# Designing a minibinder for a DUF1273 protein

The target is a DUF1273 domain-containing protein from Bacillota.

Target sequence: MGGKSCFFIGHREASEEIYPALHAAVEQHIVEYGVTEFVVGHYGGFDRLAASAVKEAKRFYPEVKLTLLLPYHPAERPIPTPDGFDSTFYPPGLESVPRKLAIVRANRYVVDHVDYLIAYAWHPASNARALVEYARSQKQKVPIFITMLKSSNQERDFL

Starting binder: QHHHHNSSSREIARQIRRLRRLIRHNARMLREAIRAGGSGSSFEVRLIRRKIMLLLRRLRRVLAQMQ

A model of the two together, with the target as the first chain:
Amino acid sequence: MGGKSCFFIGHREASEEIYPALHAAVEQHIVEYGVTEFVVGHYGGFDRLAASAVKEAKRFYPEVKLTLLLPYHPAERPIPTPDGFDSTFYPPGLESVPRKLAIVRANRYVVDHVDYLIAYAWHPASNARALVEYARSQKQKVPIFITMLKSSNQERDFL
Amino acid sequence: QHHHHNSSSREIARQIRRLRRLIRHNARMLREAIRAGGSGSSFEVRLIRRKIMLLLRRLRRVLAQMQ
């Protein structure tokens, strides 16, 4: 109670190039927006970088908690809490969802329940972009603030 | 008209307490880094000072909301 929460979505092939912007966004969410809980998935380069940024931030902002999102039931796939994570979270209702949709549905559940989304989703047809568009379509029902990360190369490409 | 000043005031007070706690934590880390000395300590001192500056800047803005 009292704190705000934030989720991450991004490209599986994200490189370390985005890390400075990601680290700065995490710090802004902590200091400016009062975020104390970060939720991150476990699939791909962006998720790994986001978890690293939050883990580094915990040294200076010890109130911060990092939660691993689980798209599959823990009894089905027991996963111990990884180093640097404070907990895991399995969204309710995923047992009735086809397994190939589990990650999409888990991500949508979290987007519907957090205050902030940090996204790296520049590919128009990507799964990451699809989640951002879903979040935008839900803003009238569930207020969410979205921060879009971009690399400098991508900004130059569109001049 | 319903201005939720008590709710807003409680939220502002929570933010102030939070920011002061974080500043105190980083001030303690800064003192420890200064006592340690060495080349890595110099970079670490600058890093922690930056964190304190960001937190103080935010605290000043929150205090200004109280007027």

Every structure and binding outcome here comes from computation, not from experiment.

## Mutant 1

What does changing the binder's asparagine 26 to glutamine do to the interaction?

Prediction: It loosens it greatly relative to the starting design, our first baseline. Asn26, in helix 1, rests against target Phe60 and hydrogen-bonds to its backbone. The mutant has no reliable bound position, perhaps because the longer glutamine puts the same amide out of register.

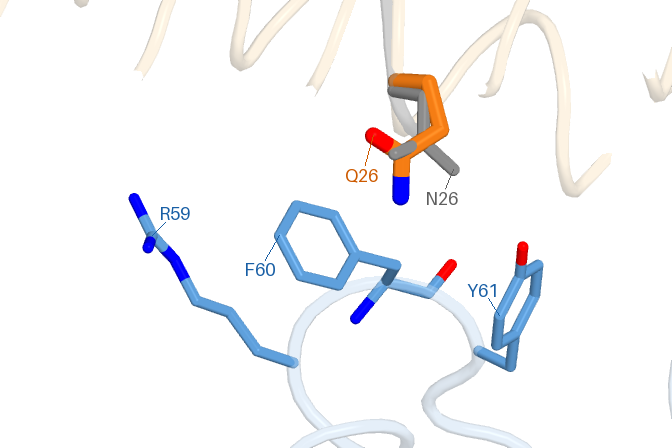
Asparagine 26 (gray) to glutamine (orange), overlaid on the baseline pose beside target Arg59, Phe60 and Tyr61 (blue). Only one of the repeated predictions is pictured each time, with dashes for its possible hydrogen bonds; a bond that most other predictions lack is treated as absent in the text.

## Mutant 2

Does changing the binder's leucine 47 to isoleucine help or hurt?

Prediction: It hurts badly. Both side chains reach from helix 2 to target Phe60, so the contacts do not explain the loss. Isoleucine branches nearer the backbone and may fit less comfortably.

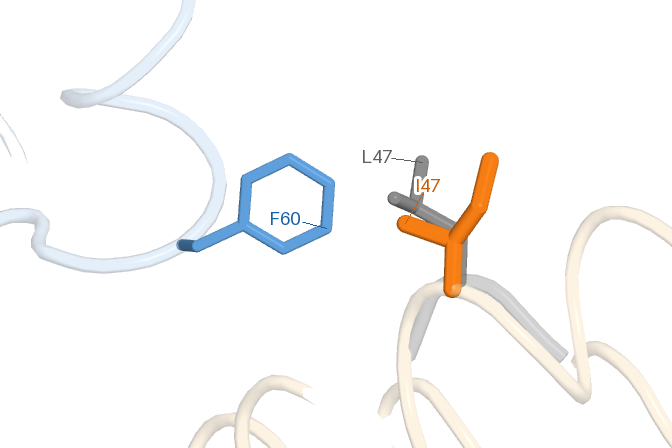
Leucine 47 to isoleucine, beside target Phe60.

## Mutant 3

Suppose the binder carries arginine 18 to lysine, histidine 25 to tyrosine and leucine 55 to asparagine. Is it a poorer binder?

Prediction: Yes, far poorer, with no dependable pose. In the baseline, Arg18 bonds to the target's Ile30 backbone and Glu63, His25 bonds to its Arg59 backbone, and Leu55 covers its Val31 and Tyr61. Any of the substitutions could be responsible.

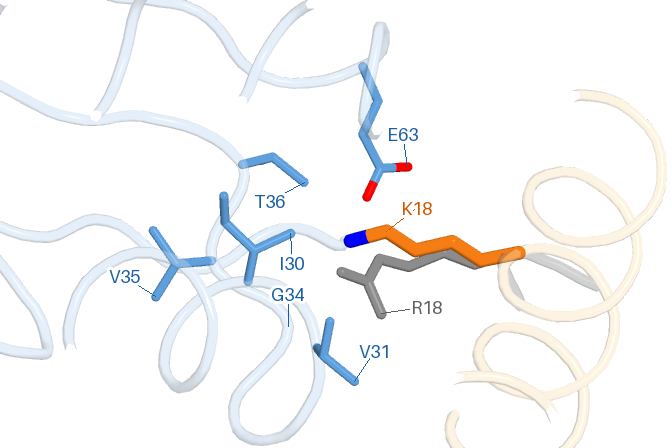
Arginine 18 to lysine, overlaid on the baseline pose near target Ile30, Val31 and Glu63.

## Mutant 4

What happens to the interaction when the binder takes arginine 18 to tryptophan, leucine 19 to isoleucine and leucine 54 to arginine?

Prediction: It loosens sharply, and the binder cannot be placed reliably. Tryptophan cannot reproduce Arg18's salt bridge to target Glu63. Leu19 only grazes target Val31, while Leu54 lies against target Glu27. An arginine near that glutamate looks attractive, but its own effect is not isolated.

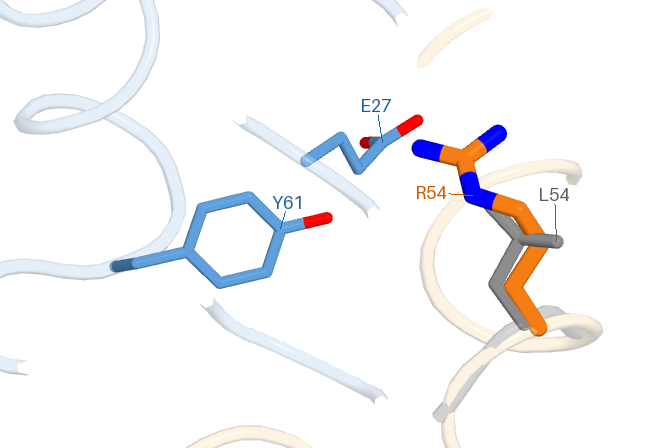
Leucine 54 to arginine, overlaid on the baseline pose near target Glu27 and Tyr61.

## Mutant 5

Does changing the binder's arginine 61 to isoleucine help or hurt?

Prediction: It hurts severely, leaving the pose uncertain. Arg61, in helix 2, forms a salt bridge with target Glu32. Isoleucine cannot, though placing a branched, nonpolar group here may matter more than losing the charge.

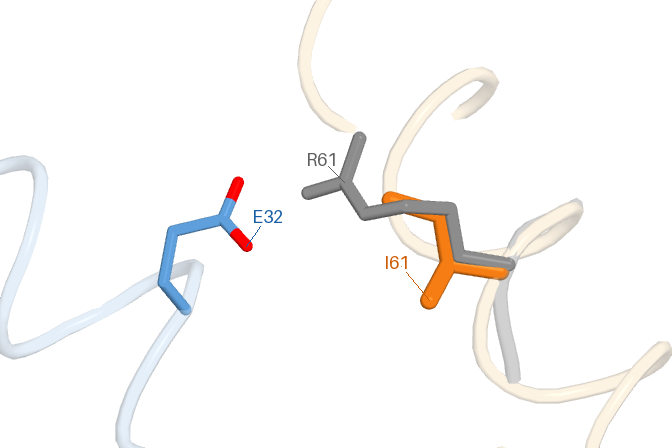
Arginine 61 to isoleucine, overlaid on the baseline pose near target Glu32.

## Mutant 6

Suppose the binder carries methionine 29 to leucine. Does it become a poorer binder?

Prediction: No, a better one. Both residues press from helix 1 against target Arg59 and Phe60, so no new contact explains the gain. The less flexible leucine may fill the space more steadily. This mutant becomes the baseline.

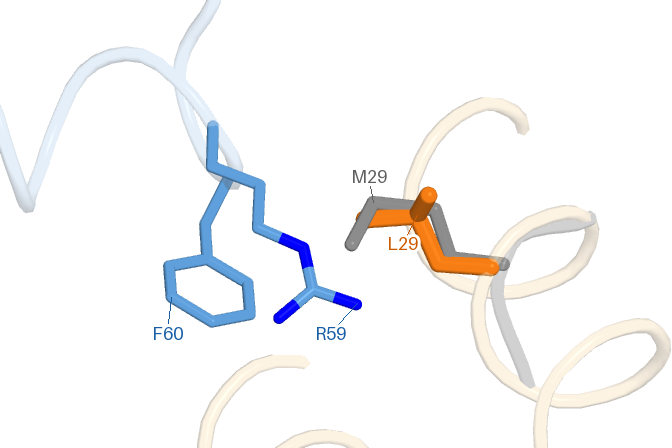
Methionine 29 to leucine, beside target Arg59 and Phe60.

## Mutant 7

What do the binder substitutions arginine 14 to threonine, asparagine 26 to histidine and leucine 29 to phenylalanine do to the interaction?

Prediction: They loosen it greatly, and no convincing complex emerges. Arg14 has no lasting target contact, but Asn26 and Leu29 both meet target Phe60. The larger rings may crowd that patch, although their effects cannot be separated.

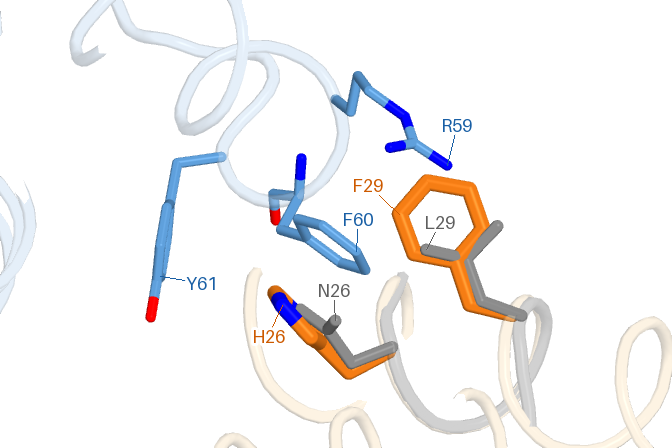
Asparagine 26 to histidine and leucine 29 to phenylalanine, with target Arg59, Phe60 and Tyr61.

## Mutant 8

Does changing the binder's glutamine 15 to histidine help or hurt?

Prediction: It hurts. Gln15, in helix 1, makes no consistent contact. His15 brushes target Val31 and Glu32, and binder Arg18 now touches target Gly34. These added contacts leave the decline unexplained.

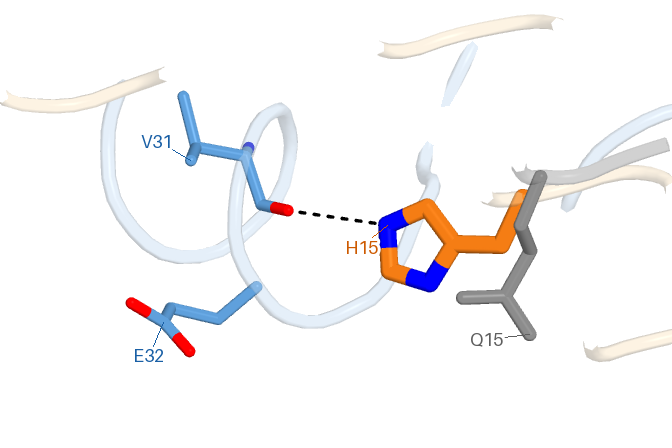
Glutamine 15 to histidine, near target Val31 and Glu32.

## Mutant 9

Suppose the binder carries arginine 14 to alanine, isoleucine 16 to alanine and leucine 22 to aspartate. Is it a poorer binder?

Prediction: Yes, much poorer, without a trustworthy pose. Of these helix 1 residues, only Leu22 steadily touches the target, at Tyr61 and Glu63. Aspartate there could repel Glu63, though the alanines may also contribute.

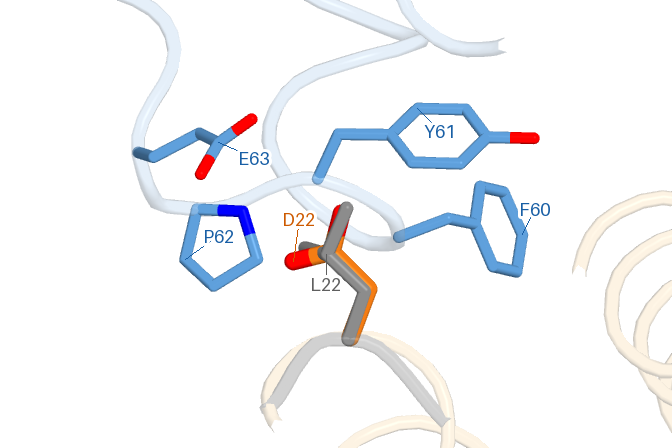
Leucine 22 to aspartate, overlaid on the baseline pose near target Tyr61 and Glu63.

## Mutant 10

What does changing the binder's asparagine 26 to glutamate do to the interaction?

Prediction: It loosens it drastically. The binder adopts a different pose, with Glu26 touching and hydrogen-bonding to target His113. A charged glutamate cannot donate a hydrogen bond as asparagine can, which may cost it the link to target Phe60's backbone.

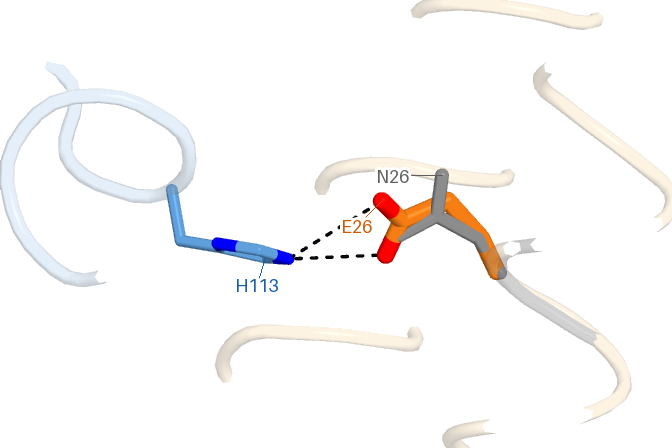
Asparagine 26 to glutamate near target His113, with the baseline binder overlaid on the mutant's pose.

## Mutant 11

Do the binder substitutions serine 7 to alanine, leucine 55 to alanine and arginine 61 to glutamate help or hurt?

Prediction: They hurt greatly, leaving no reliable placement. Ser7 sits in a loop without steady target contact. Alanine probably forfeits Leu55's packing against target Val31 and Tyr61, and Glu61 may repel target Glu32. Neither cause is isolated.

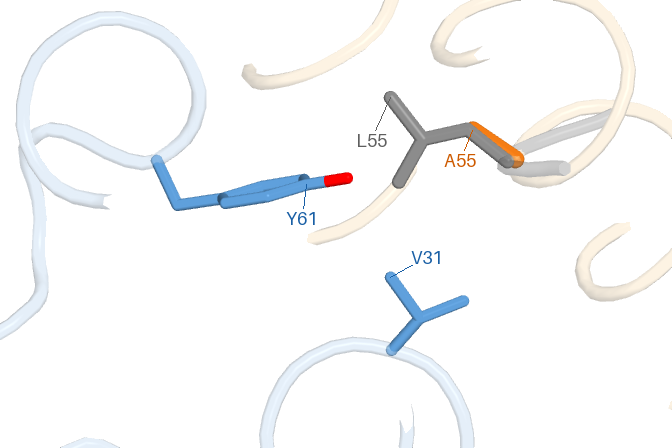
Leucine 55 to alanine, overlaid on the baseline pose near target Val31 and Tyr61.

## Mutant 12

Suppose the binder carries arginine 18 to serine. Does it become a poorer binder?

Prediction: Yes, a poorer one. Arg18 reaches from helix 1 to hydrogen-bond with the target's Ile30 and Val31 backbone and pair with its Glu63. The short serine manages only a hydrogen bond to Glu63, suggesting that reach matters. Binder Arg58 also loses its bond to target Glu32's backbone.

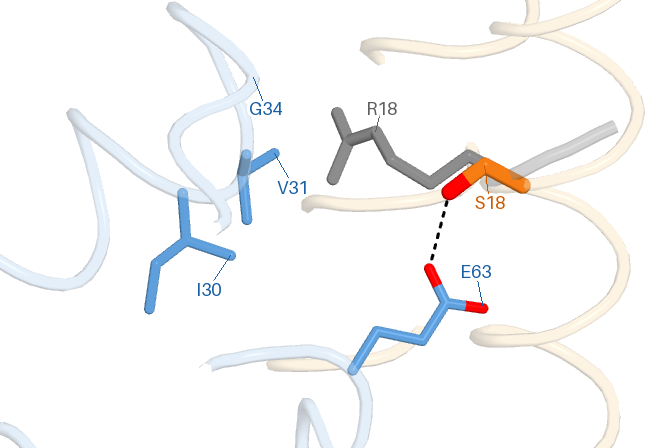
Arginine 18 to serine, with target Ile30, Val31 and Glu63.

## Mutant 13

What do the binder substitutions leucine 22 to tyrosine, glutamate 44 to tryptophan and arginine 61 to lysine do to the interaction?

Prediction: Nothing notable; it holds. Tyr22 keeps leucine's contacts and adds target Pro62. Trp44 trades a salt bridge with target Arg59 for packing, and Lys61 lets go of target Glu32. Elsewhere, binder Glu11 pairs with target Lys4, while Arg18 loses its bond to target Ile30. Gains and losses may cancel, and the baseline stays.

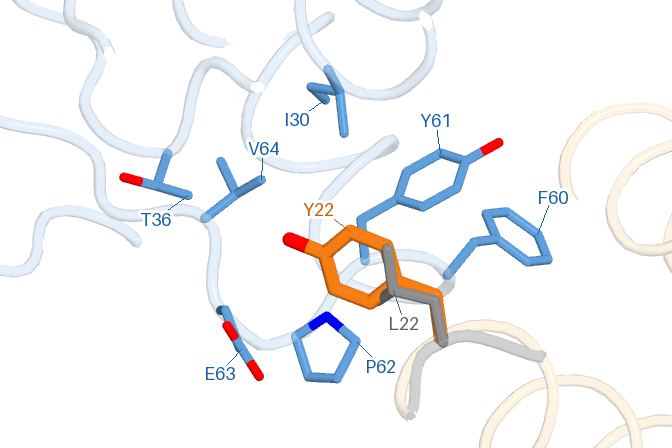
Leucine 22 to tyrosine, with target Tyr61, Pro62 and Glu63.

## Mutant 14

Do the binder substitutions glutamate 44 to aspartate, arginine 58 to glutamate and arginine 61 to glutamine help or hurt?

Prediction: They help. Along helix 2, Asp44 keeps the salt bridge to target Arg59, and Leu54 gains contact with target Val31. Yet positions 58 and 61 both lose their salt bridges to target Glu32, and Glu58, still lying against Val31 and Glu32, brings like charges together. The contacts do not readily explain the gain, but those bridges appear dispensable here. All three substitutions enter the baseline.

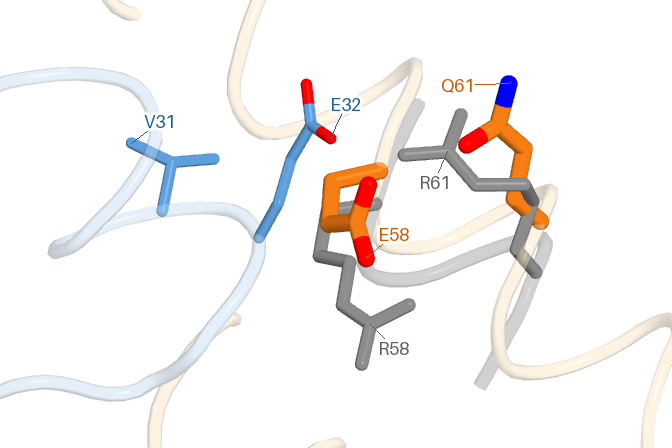
Arginine 58 to glutamate and arginine 61 to glutamine, near target Val31 and Glu32.

## Mutant 15

Suppose the binder carries arginine 18 to threonine. Is it a poorer binder?

Prediction: Yes, far poorer. Arg18's hydrogen bonds to the backbone of target Ile30 and Val31 disappear, and Thr18 merely skims target Glu63. Binder Leu54 also loses target Val31. Like serine, threonine seems too short.

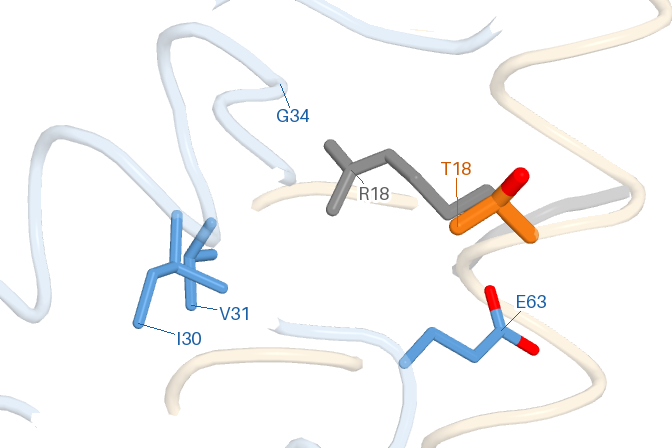
Arginine 18 to threonine, with target Ile30, Val31 and Glu63.

## Mutant 16

What do the binder substitutions histidine 2 to serine, leucine 22 to threonine and glutamate 58 to lysine do to the interaction?

Prediction: Little; it holds. Loop position 2 makes no steady contact either way, and Thr22 still meets target Tyr61. Lys58 forms a salt bridge and a backbone hydrogen bond with target Glu32. Possibly offsetting this, binder Arg18 loses its backbone bonds and Asp44 its salt bridge. The baseline stays.

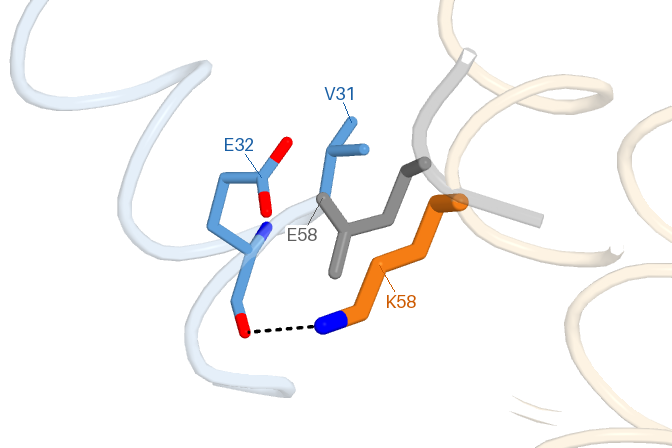
Glutamate 58 to lysine, beside target Val31 and Glu32.

## What this target wants

The best design is mutant 14, combining methionine 29 to leucine, glutamate 44 to aspartate, arginine 58 to glutamate and arginine 61 to glutamine. It is predicted to bind far better than the start, with a confidently modelled interface.

Final binder: QHHHHNSSSREIARQIRRLRRLIRHNARLLREAIRAGGSGSSFDVRLIRRKIMLLLRELRQVLAQMQ

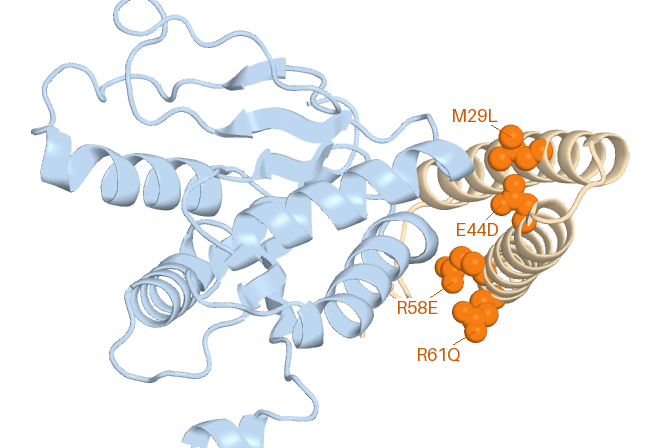
The final complex, with the target pale blue, the binder pale orange and side chains that differ from the start as orange spheres.

The predictions favor a close fit around target Phe60, supplied by binder His25, Asn26, Leu29, Leu47 and Lys51. Single substitutions support asparagine over glutamine or glutamate at 26, leucine over methionine at 29, and leucine over isoleucine at 47. They also favor a long hydrogen-bond donor, arginine, at 18, reaching the backbone of target Ile30 and Val31.

Binder Leu54 and Leu55 provide nonpolar cover for target Val31, though neither is tested alone. Binder Arg21, Asp44 and Lys51 pair with target Glu63, Arg59 and Glu27, respectively, whereas pairing with target Glu32 appears optional. Binder position 22 accepts leucine, tyrosine or threonine against target Tyr61 in the combinations tried.

In the binder, the predictions argue against short side chains at 18, histidine at 15 and isoleucine at 61, and less certainly against aspartate at 22, rings at 26 and 29, and small or polar residues at 55.